Student: Which surface does this minibinder cover on its target, a histidine phosphatase family protein from Alphaproteobacteria?

Target: MDQNSALKMPISLVFLRHARTSWNSAGLTMGQSDIPLSDIGKTEADLAATALQEYPIDMIVCSPLTRCLMTIAPFRATGDHEFVLEPKLAERAWGIYEGVAKSQRGVEKDPKRGETEDDFRCRVTEALSTLPIERNILLVSHSGVFREVCNLGYIPSLAHAKLPHAIPVVLSCAAANVGNVGCTNSN

Starting binder: MSEEELRRIAEEIFLKFRPAMKQGLKRIPPSDFEIWKQSALQWAEYPIAPQVADEGDQKLALKFFEEFVDRLIDAYIPSGGKGDNW

In silico complex, binder last:
């Protein structure tokens, strides 16, 4: 690991997974398929806007996928937050598995016509490395991105491992190794 | 925790999120209210958990939350969502 190329990243973030879509309910892989919120998901978006009032947020960095935009729209309506679309926070492209039940995905590491795991990890790392470290940042994104953020060393405030839809989660990092830009993995 | 304390926690959470739940009911046909309610209860587990350490007490607080949601649904059905008393 090359420690001389460490990047500065925020010590604390608030993360919001998008609210439910019909494909979540059906257990289908969405990837970058642009599925909108279900009616239940729209309720969750309104609930999230209320929950987010408890956090000092001054900047929102959001995946461009429709389900994330719809999730954050009620909160955006409550105040003046700087808002940034960040394509690097989009969910992993799953290629041929998009629209397929998650239980029926193959065991291969990298889906055909999708993103390799390494490319996905790299772009998420890049997204975090560009965040202004002095701001109160809300990330609005997806479960795959959440997993990669945690893999970088962020620890979620949740007591259990399941990432709920549309519930704010504080991510904290004790510092070291968050700045590893392992996009050029040597082995 | 006492039953009174758990009910107060559930009520506080319910009142905070009541406006969002009222908007949600307007989007849902009455035939889906039970599925909607179960989704809202699952969502409510997360604001309850950090305030209540014991899992049994968490379940009791969630039961009180459900009672408040049931009253909201019951008030909504007769009014059709009209007025501001529901």

Tutor: Two binder helices lie over a target helix and nearby loops. The target offers a hydrophobic patch around L47, A51 and I167, bordered by acidic D46 and E54 and basic R20. All structures and binding outcomes here are computed, not measured.

Student: In the first round, does Y46→L reduce binding to the target?

Tutor: Yes, it reduces predicted binding. Y46, on the binder's second helix, rests against target H160, P164 and I167. The variant cannot be placed reliably, but leucine may lack the ring's reach.

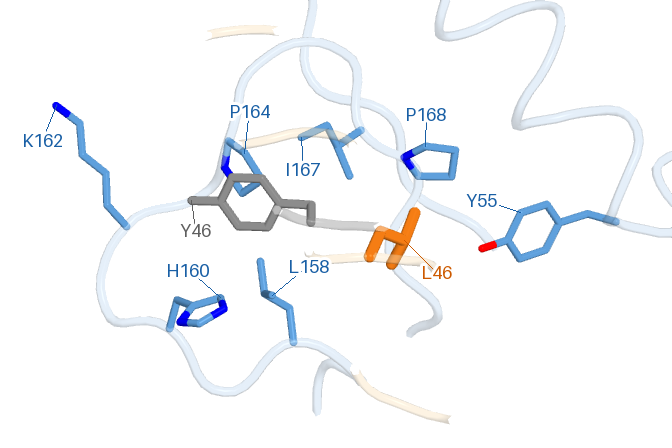
Y46→L near target H160, P164 and I167, with the old side chain gray, the new one orange and target residues blue. Here and below, any dashes link polar atoms that lie close in one sampled model; only those that persist from model to model count as bonds in the text.

Student: Is K16→N a gain or a loss for binding?

Tutor: A predicted loss. K16, on the binder's first helix, touches target T50 and forms a salt bridge with E54. Asparagine is shorter and uncharged, so it probably gives up that pairing, though the variant's position is uncertain.

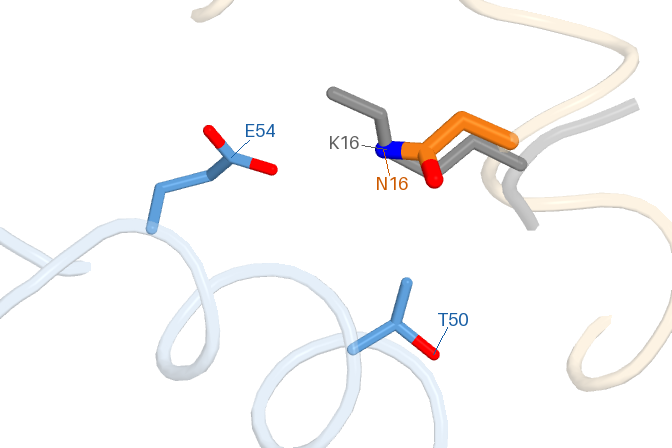
K16→N beside target T50 and E54.

Student: Explain briefly how Y46→P changes binding.

Tutor: It erodes modelled binding, leaving no dependable pose. The ring that meets target H160, P164 and I167 is again removed, and proline may also distort the helix.

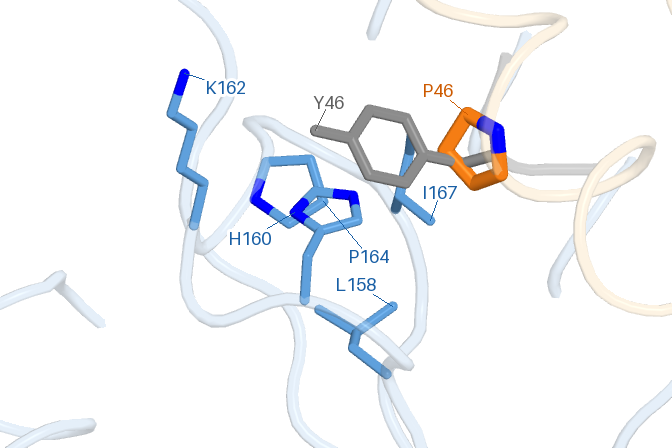
Y46→P laid onto the earlier design's pose, near target H160, P164 and I167.

Student: In what direction, if any, would A20→L/Q42→Y move binding?

Tutor: Sharply downward, by prediction. Binder A20, on the first helix, nestles against target D46 and L47, while binder Q42, on the second, hydrogen-bonds to target R20. Larger side chains may crowd these sites, but the new contacts are unclear and neither change can be blamed alone.

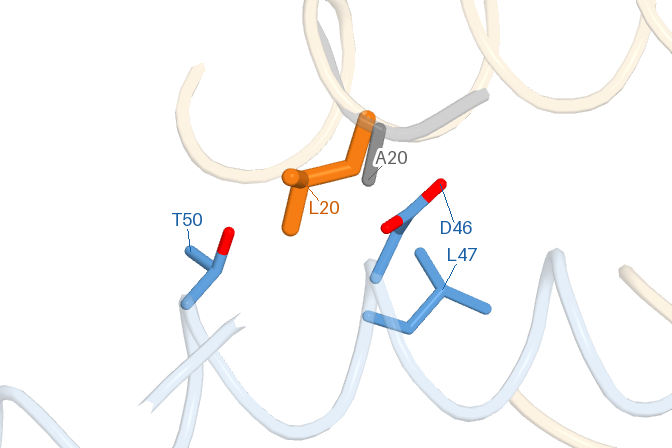
A20→L laid onto the earlier design's pose, beside target D46, L47 and T50.

Student: Would K16→H/R27→E tighten or loosen the grip on the target?

Tutor: Loosen it greatly, the predictions say. On the binder's first helix, K16 pairs with target E54 and R27 with target D46. Histidine is mostly neutral and glutamate is negative, so a poorer charge match is plausible, although no trustworthy arrangement emerges to confirm it.

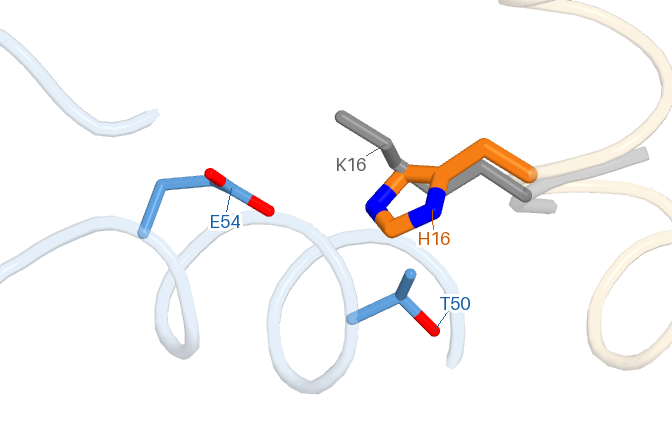
K16→H beside target T50 and E54.

Student: Is W43→L bad news for binding?

Tutor: No, it's predicted to be good news. On the binder's second helix, W43 lies against target E44, L47, A51 and I167, and leucine keeps L47 and I167. Binder R27 gains contact with target T43, I28 with target I40, and S39 hydrogen-bonds to target E44. Meanwhile, binder K16 leaves target T50 and Q42 loses its bond to target R20. The smaller hydrophobic side chain may let its neighbours settle better. This becomes the running best.

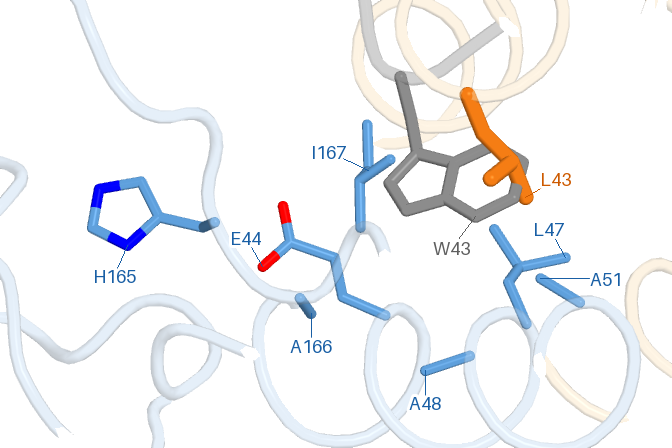
W43→L among target E44, L47, A51 and I167.

Student: On that background, does G24→Y/S39→K reduce binding?

Tutor: Yes, it reduces computed binding severely. Binder G24, on the first helix, grazes target T43, and binder S39, on the second, hydrogen-bonds to target R20 and E44. Tyrosine may not fit, and lysine may be repelled by R20, but the variant has no reliable placement and the effects cannot be separated.

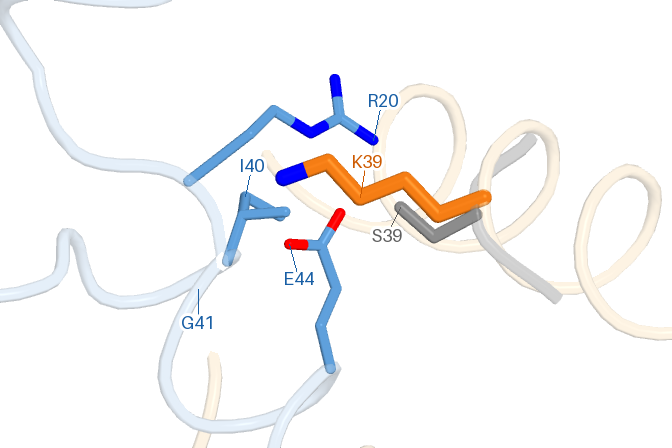
S39→K laid onto the earlier design's pose, near target R20, I40 and E44.

Student: Is P50→K a gain or a loss, in your view?

Tutor: A large predicted gain. P50, on the binder's second helix, has no consistent target contact, whereas lysine forms a salt bridge with target E54 and hydrogen-bonds to its backbone. Packing shifts too: binder W36, L43 and Y46 gain target L47, A51 and E54 respectively, while binder W36, S39 and Q42 stop leaning on target T43, E44 and P164. Either the charge or the removal of a helix-straining proline could be responsible. The running best now carries W43→L/P50→K.

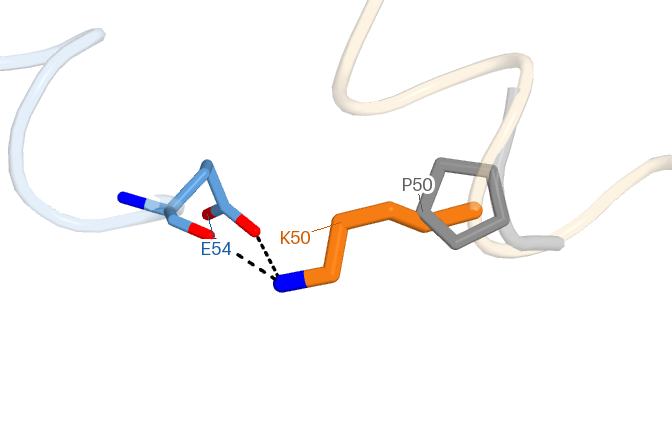
P50→K beside target E54, with the old binder laid onto the new pose.

Student: How, does D32→E/Y46→A change binding?

Tutor: It erodes predicted binding. Both sit on the binder's second helix, and position 32 touches target I40 either way. Y46 by now lies against target E54 and Y55, while alanine only brushes Y55. Target E54 also loses its contact with binder P47 and its salt bridge with binder K50. The missing ring is a plausible cause, given the earlier replacements, though this round does not isolate it.

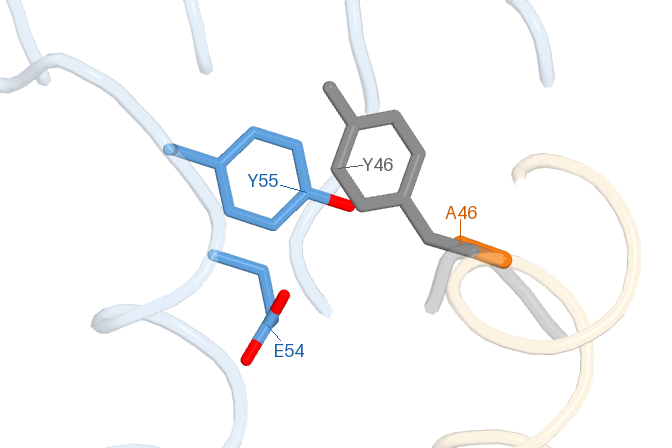
Y46→A beside target E54 and Y55.

Student: Which way, if any, would Q23→K/W36→M move binding?

Tutor: Upward, as modelled. Q23, on the binder's first helix, has no lasting partner, but lysine forms a salt bridge with target D46. On the second helix, W36 touches target I40 and L47 and hydrogen-bonds to T43, whereas methionine simply rests on T43. Binder R27 gains packing against target D39 and K42 and a hydrogen bond to T43, while binder S39 loses its bond to target E44. Added charge and reduced bulk may each help, and both changes join the running best.

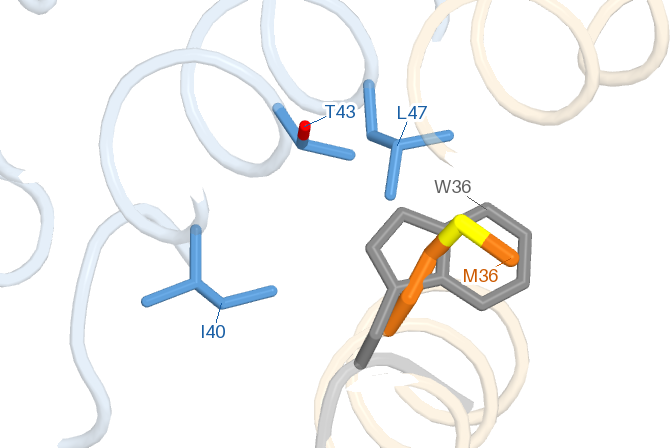
W36→M among target I40, T43 and L47.

Student: Would F17→L tighten or loosen the grip?

Tutor: Neither, likely, going by the predictions. F17, on the binder's first helix, covers target L47, T50 and A51, and leucine keeps L47 and T50. Binder R27's bond to target T43 and binder L43's contact with target A48 also go, at no evident cost. The running best keeps F17.

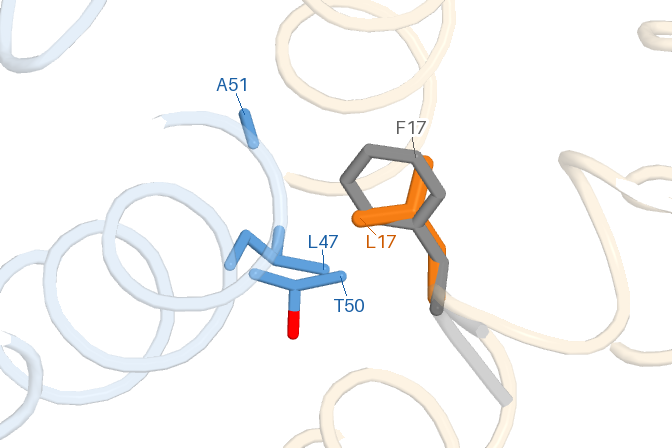
F17→L beside target L47, T50 and A51.

Student: Is R8→K/K50→R bad news for the binder?

Tutor: No, neither good nor bad for expected binding. Binder position 8, on the first helix, makes no regular target contact with either residue. Arginine at 50 reproduces lysine's salt bridge and backbone hydrogen bond with target E54. Neither change is kept.

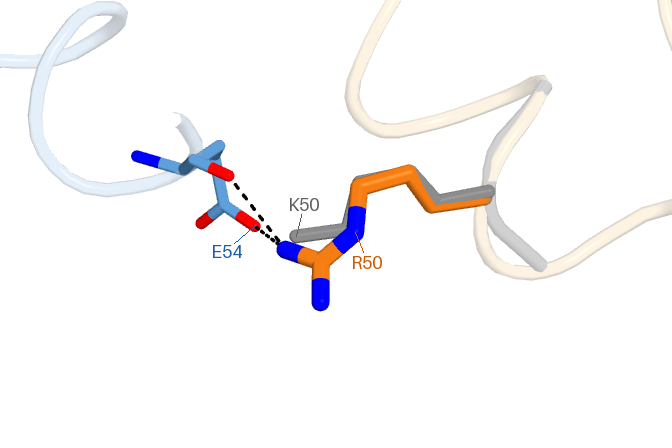
K50→R beside target E54.

Student: Does K50→L reduce binding?

Tutor: No, predicted binding holds. Leucine gives up the salt bridge and hydrogen bond and only skims target E54. Since lysine, arginine and leucine all serve, the earlier gain here probably owes more to losing proline than to adding charge. K50 stays in the running best.

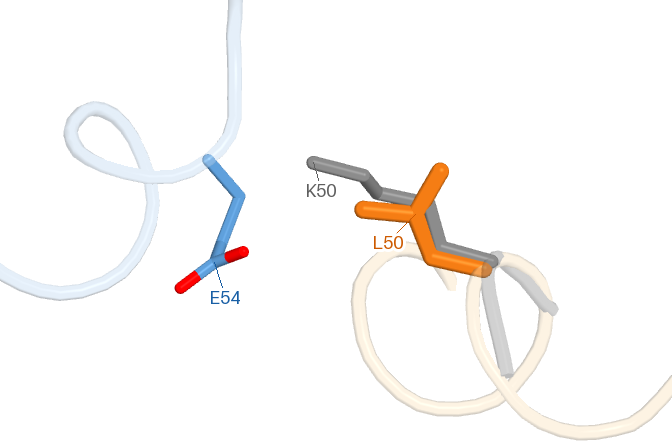
K50→L beside target E54.

Student: Is the F17→T variant a gain or a loss?

Tutor: Seemingly neither; a computed wash. Phenylalanine's packing against target L47, T50 and A51 dwindles to glancing contact with L47 and T50. The contacts don't explain why that costs so little. The running best is unchanged.

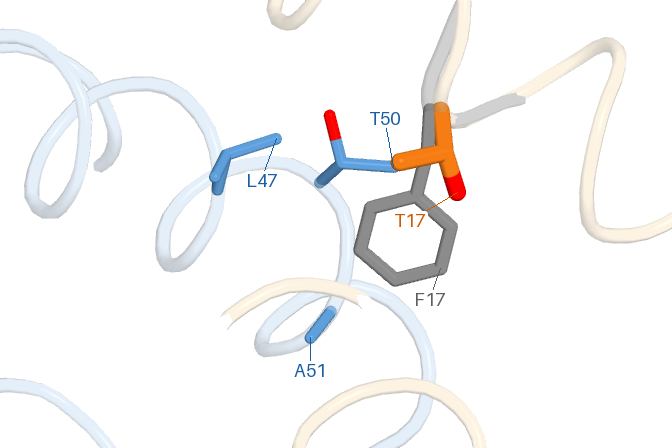
F17→T beside target L47, T50 and A51.

Student: Explain how I35→R/K50→R changes binding.

Tutor: It leaves modelled binding as is. I35, on the binder's second helix, leans on target I40. Arginine keeps that contact and also reaches target R20, where like charges may offset the extra packing. Binder R50 again engages target E54 as lysine does. Neither change carries forward.

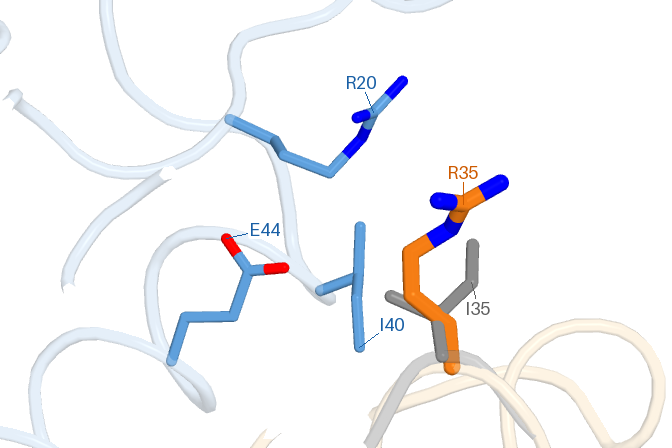
I35→R near target R20, I40 and E44.

Student: Which design is best overall?

Tutor: The one carrying Q23→K/W36→M/W43→L/P50→K, which is predicted to bind far better than the start.

Its sequence: MSEEELRRIAEEIFLKFRPAMKKGLKRIPPSDFEIMKQSALQLAEYPIAKQVADEGDQKLALKFFEEFVDRLIDAYIPSGGKGDNW

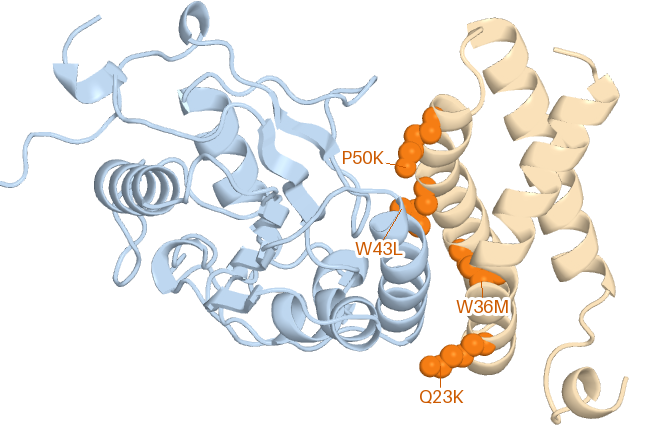
The whole final complex, with the target pale blue, the binder pale orange and side chains that differ from the start as orange spheres.

Student: So what does this target want from a binder?

Tutor: The predictions favor a moderately sized hydrophobic centre with positive charges alongside. At binder 43, leucine is preferred to tryptophan against target L47, A51 and I167. At binder 46, tyrosine fares better than the alternatives tried, ending up against target E54 and Y55. Binder K16 suits target E54, and binder K23 and R27 suit target D46, although K23 is supported only together with M36, and R27 is altered only in a pair.

Binder 50 accepts lysine, arginine or leucine, and binder 17 tolerates smaller side chains despite its contacts. The predictions argue against proline at binder 46 or 50, losing the ring at 46, and removing positive charge opposite the target's acidic residues. With less certainty, since those changes come in pairs, they also discourage extra bulk at binder 20, 24, 39 and 42.